# A nanobody against a helical face of a DUF86 protein

An aspartate stands out on one helix of the target, a bacterial DUF86 domain-containing protein. It carries a negative charge amid largely nonpolar neighbours, and three residues of the starting nanobody converge on it. All structures and binding effects described here come from computation, not experiment.

Target sequence: MPIEPDDVVLNKAAIIERSLRRVREEYAADPELRNFTHIDAMTLNIERACQAAIDLALHVVSVRHLGMPQSSGDAFKLLNRAGLLSVKISAAMSSMTGFRNIAVHEYQDLSLEVLHSIAEAGWLDLVAFCREMGVEIRI

Starting nanobody: QLQLVESGGGLVQAGGSLRLSCTASGSAYGMGWFRQGPGKEREFVAVIRTDDGDTYYVDSVKGRFTISRDNAKNTLYLQMNSLKSEDTAVYYCAAWLNLFSGNRYWGKGTRVTVSS

Backbone model:
Amino acid sequence: MPIEPDDVVLNKAAIIERSLRRVREEYAADPELRNFTHIDAMTLNIERACQAAIDLALHVVSVRHLGMPQSSGDAFKLLNRAGLLSVKISAAMSSMTGFRNIAVHEYQDLSLEVLHSIAEAGWLDLVAFCREMGVEIRI
Amino acid sequence: QLQLVESGGGLVQAGGSLRLSCTASGSAYGMGWFRQGPGKEREFVAVIRTDDGDTYYVDSVKGRFTISRDNAKNTLYLQMNSLKSEDTAVYYCAAWLNLFSGNRYWGKGTRVTVSS
């Protein structure tokens, strides 16, 4: 069931929305991923969107008293156990934390194939996450 | 392991329509279409998220192409209307088991030729 979003949820969803719009703008400007300026801007905004999704999940877990997550992925699992997030979106968001960790800590190891996939398709999981958290965003 | 079989390609006059199909051997979390024109790199065309039906299109096909899926048949469609000569390409079906993993499964392609 959708929940009534509070100001923190709305703020984090707005960050996701702005960041994903920027990912698509940067990808449209360099769809073959040949220009490091566009790649860097795109990667930064993917990371920003991912971080905002993690923050949103952690906030809901906290205010709803759903437990103590030991990792960002735990937050999404707790939302699923509470019936606030579908099993498929919970799994997708847990996979997203793997990318975010590489983007933050191992930037030189980022795969252009993964960047293509995120810009082409992966961002749809973040839109679905926001919808399940009660916020429709438009990219 | 996931097998994708495209069909529906052919020769069509500019302004005409075609409907492409892609049957998957199993479930996918997302499915989409790519195309490769003569002398060009493979380019993204459209994607659909199988759970909720959210879609995204490259700008050059918006309003002309419609991606859809029949969940019961594990079949992806691309309705292509108002075809232009620049739409001439081999069209590939793609599938993702995880959208962030980058693992894309590919079909062998179906050829679309748009004549003047």

Numbering runs sequentially along each chain, not by an antibody scheme, and the aspartate is target D125. Each mutant is compared with the parent sequence, meaning the best design so far.

## The long loop and the flank near target R131

Binder G102 only grazes target S117. What does G102A do?

Prediction: The mutant is far inferior by the score, and no reliable bound arrangement emerges. The loop may need a backbone shape that glycine allows, or may lack room for a methyl group.

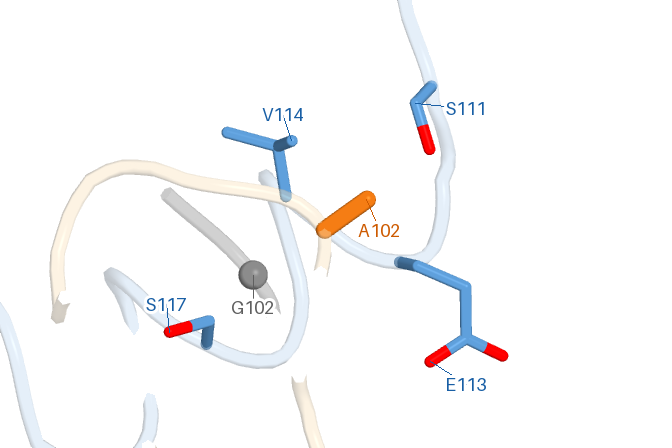
G102A near target E113, V114 and S117, with the old side chain gray, the new one orange and target residues blue. Dashes in these pictures mark polar contacts in a single prediction; the text follows the consensus of the predictions, so the two can differ.

Binder D52 forms a salt bridge with target R131, and binder N98 hydrogen-bonds to target S95. How do D52T and N98S fare together?

Prediction: By the score, the pair is inferior. Both new residues merely brush the target, and binder F100 loses contact with target L126. Losing either polar interaction could account for the decline.

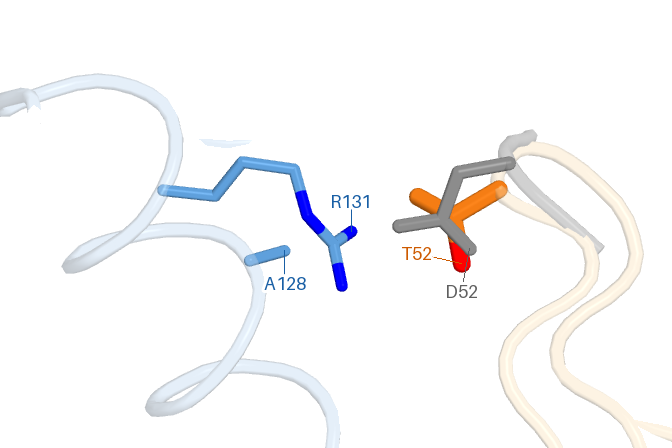
D52T beside target A128 and R131.

## Around target S117, W123 and L124

Binder V47 rests against target L124. What follows from V47K?

Prediction: This substitution is far inferior by the score, leaving the nanobody without a convincing placement. A long, charged side chain probably fits poorly against this nonpolar surface, where it would have to shed water.

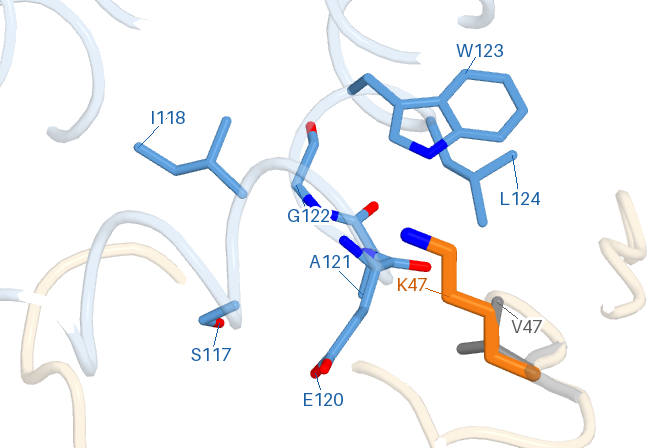
V47K laid onto the parent's pose, near target E120, A121 and L124.

Binder Y56 lies against target R24 and W123, while binder G102 skims target S117. What if Y56F and G102D are combined?

Prediction: The result is far inferior by the score, with no dependable model of the complex. Given G102A, losing the glycine is a plausible cause, but the effect of removing the tyrosine hydroxyl cannot be separated.

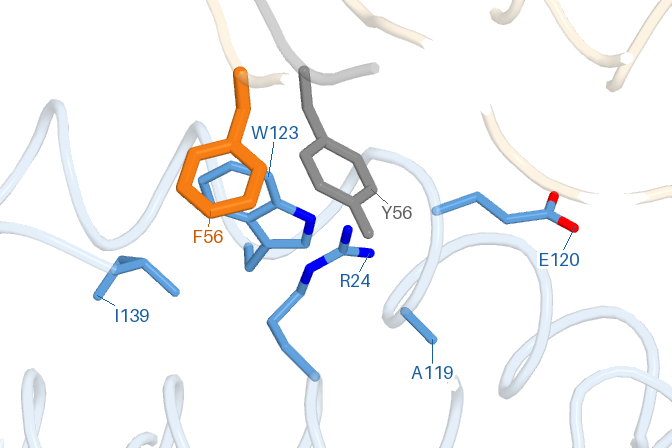
Y56F with target R24, E120 and W123.

What about Y56I alone, replacing the ring that meets target R24 and W123?

Prediction: Isoleucine is far inferior by the score, and the binding arrangement becomes uncertain. A short, branched side chain likely cannot replace the flat face that an aromatic ring offers to arginine and tryptophan.

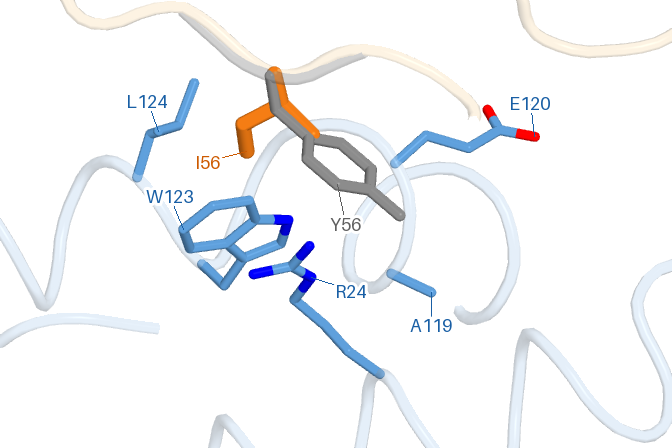
Y56I laid onto the parent's pose, near target R24 and W123.

## The target's acidic residues and their nonpolar neighbours

Binder Y29 touches target K88, A92 and D125, hydrogen-bonding to the last. Binder R104 forms salt bridges with target E113 and E120. What comes of Y29H with R104K?

Prediction: Far superior by the score, this mutant becomes the parent sequence. H29 keeps the packing and hydrogen bond with target D125, and K104 pairs with target E120. The smaller residues may satisfy those acids with less crowding, but the contacts do not explain the gain, and neither substitution can be credited alone.

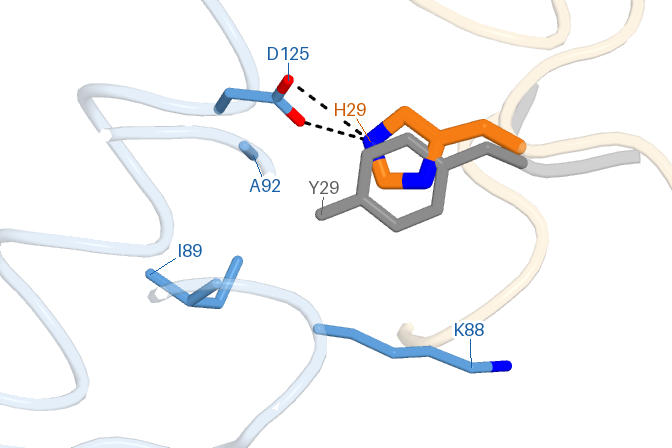
Y29H among target K88, A92 and D125.

Binder F100 nestles against target S95, M96, I118 and G122. How does F100W compare?

Prediction: Tryptophan is superior by the score and is carried forward. It keeps those contacts, reaches target C50, F99 and L126, and both touches and hydrogen-bonds to target D125. The larger ring appears to fill a nonpolar pocket more fully, and its NH could suit the aspartate at the rim.

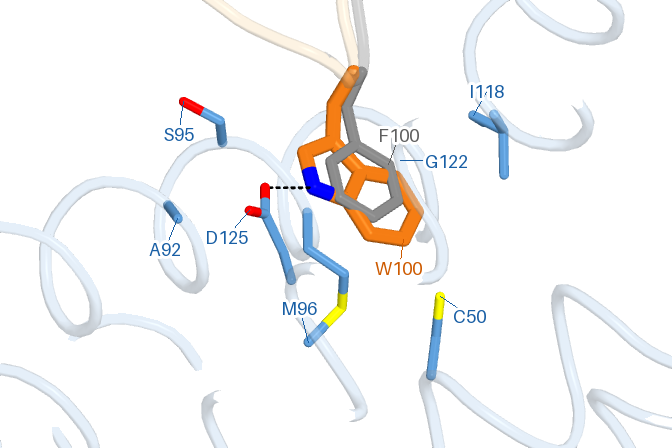
F100W with target C50, M96, I118 and D125.

Binder Y56 still leans on target R24 and W123. What is the effect of Y56W?

Prediction: The two are about level by the score, so tyrosine stays. W56 meets the same partners. Taken with Y56I, this suggests that an aromatic face matters here, while extra ring area adds little.

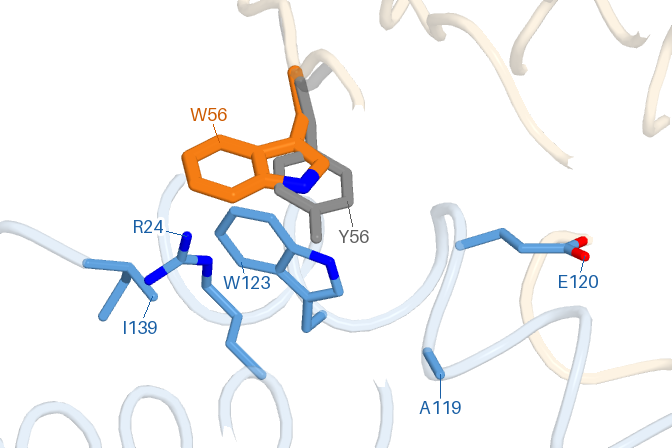
Y56W beside target R24 and W123.

## The loop tip and the pocket beside target G122

Binder L99 contacts target A121 and G122, with a backbone hydrogen bond to target S117. Binder W100 occupies the pocket and bonds to target D125. What happens with L99Y plus W100F?

Prediction: The combination is far inferior by the score. Y99 keeps leucine's contacts and adds target D125, and binder Y56 gains a hydrogen bond to target R24. F100, however, loses target C50, G122, D125 and L126. A less well filled pocket may contribute, though either substitution could be responsible.

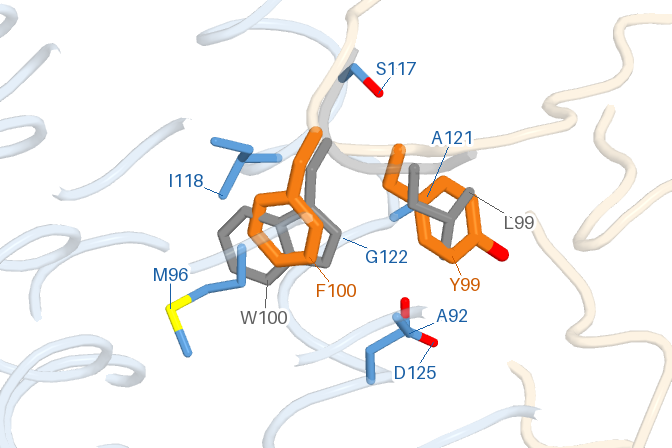
L99Y and W100F with target M96, S117, A121 and D125.

How does L99Y behave by itself, replacing the leucine that lies on target A121 and G122?

Prediction: Even with W100 retained, it is far inferior by the score. Tyrosine preserves the backbone bond and adds packing against target D125, so the contacts give no clear explanation. Perhaps its hydroxyl is shielded from water without finding a partner.

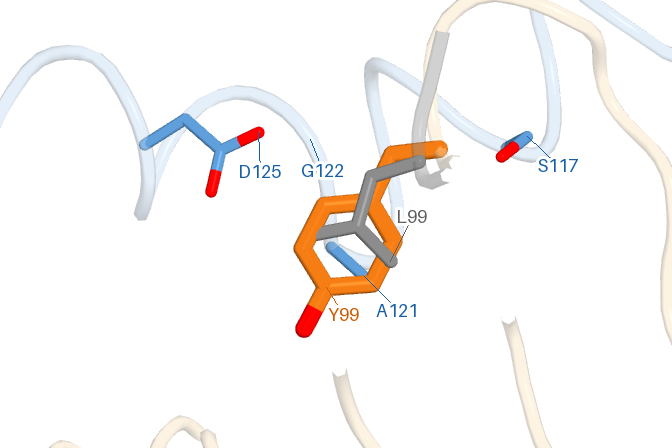
L99Y near target S117, A121, G122 and D125.

Binder D52 pairs with target R131, and binder W100 reaches across the pocket to target C50. Where do D52Q and W100I lead?

Prediction: They give a mutant that is far inferior by the score. Q52 trades the salt bridge for hydrogen bonds to target R131 and E132, and I100 touches only target S95, M96 and F99. Binder D51 also loses its salt bridge to target K88. Reduced charge pairing and an emptier pocket may both matter.

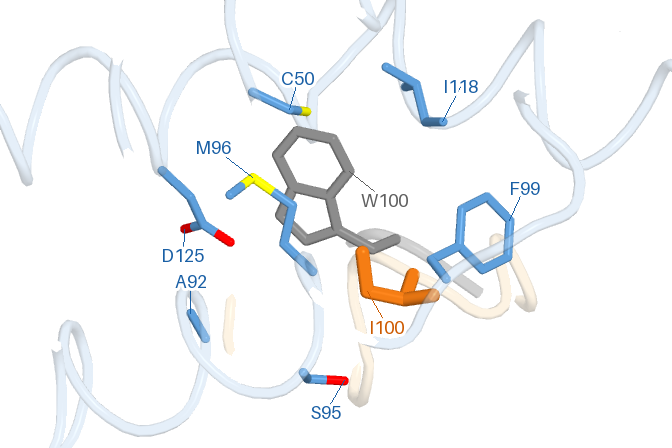
W100I with target S95, M96, F99 and D125.

Binder L99 covers target A121 and G122. What does L99F bring?

Prediction: By the score, phenylalanine is superior, and it joins the parent sequence. It retains leucine's contacts, including the backbone bond to target S117, and adds target D125, just as tyrosine does. A ring probably lies well over the small alanine and glycine, with the hydroxyl the likely liability in tyrosine.

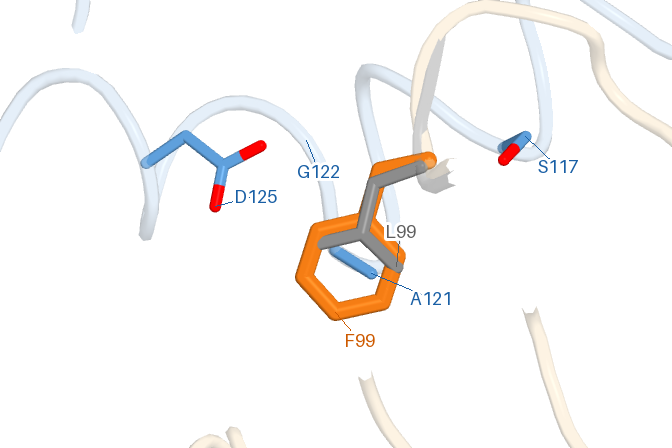
L99F near target S117, A121, G122 and D125.

Binder D54 makes a salt bridge to target R131, while binder W100 fills the pocket. What results from D54A and W100G?

Prediction: This mutant is inferior by the score. A54 only brushes target L124, and G100 scarcely reaches target F99 and V114. The missing charge pair and vacated pocket are likely costs, in unknown proportions.

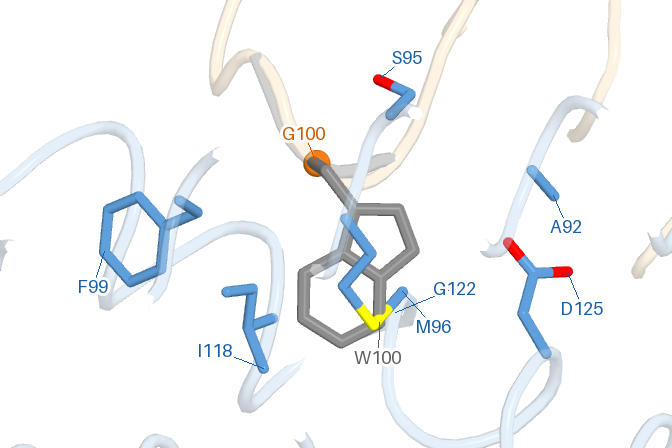
W100G with target M96, F99, I118 and D125.

## The edges near target V114 and L124

Binder S101 makes glancing contact with target V114. How does S101V fare?

Prediction: Little changes by the score, and serine is kept. Valine also just grazes target V114, apparently too lightly for its nonpolar surface to help.

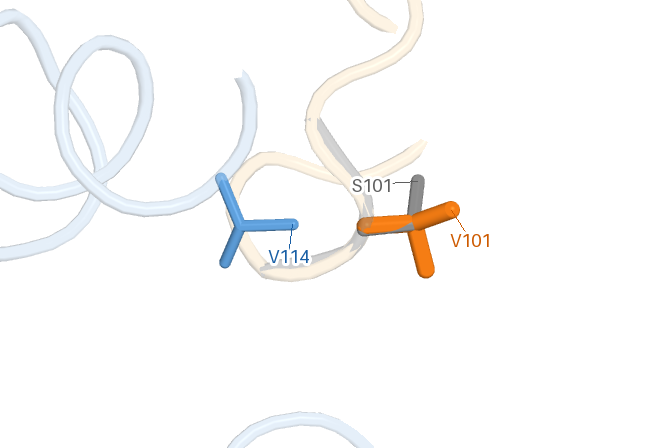
S101V beside target V114.

Binder T55 lightly touches target L124. What does T55S do?

Prediction: Mutant and parent sequence are roughly tied by the score, so threonine remains. S55 has no consistent target contact, while binder Y56 gains a hydrogen bond to target R24. The threonine methyl seems to contribute little.

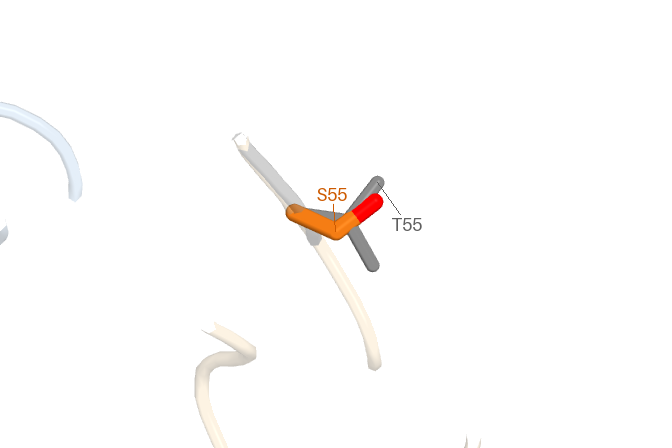
T55S, with no target residue close enough to be drawn.

## The whole interface

The best design carries Y29H, L99F, F100W and R104K. It is far superior to the start by the score, and its interface is modelled with confidence.

Final nanobody: QLQLVESGGGLVQAGGSLRLSCTASGSAHGMGWFRQGPGKEREFVAVIRTDDGDTYYVDSVKGRFTISRDNAKNTLYLQMNSLKSEDTAVYYCAAWLNFWSGNKYWGKGTRVTVSS

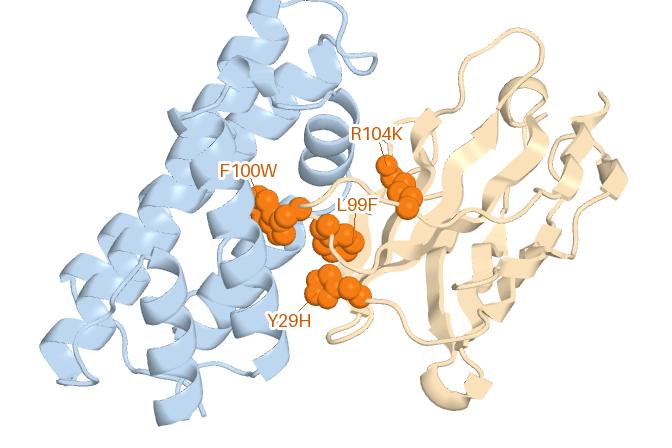
The final complex, with the target pale blue, the binder pale orange and the side chains that differ from the start as orange spheres.

What does this target want from a binder?

The predictions favor an aromatic loop tip: binder F99 over target A121 and G122, and binder W100 in the pocket lined by target C50, M96, I118 and L126. Target D125 accepts hydrogen bonds from binder H29 and W100 and forms a salt bridge with binder R49. Binder H29 is favored jointly with K104, which pairs with target E113 and E120 in the final model.

Around this core, the predictions favor tyrosine or tryptophan at binder position 56, nonpolar valine at 47 and glycine at 102. They also support keeping binder D52 and D54 opposite target R131, and binder N98 opposite target S95, although that evidence comes from paired substitutions. On the binder, they argue against lysine at 47, isoleucine at 56, tyrosine at 99, a smaller residue at 100 and an added side chain at 102.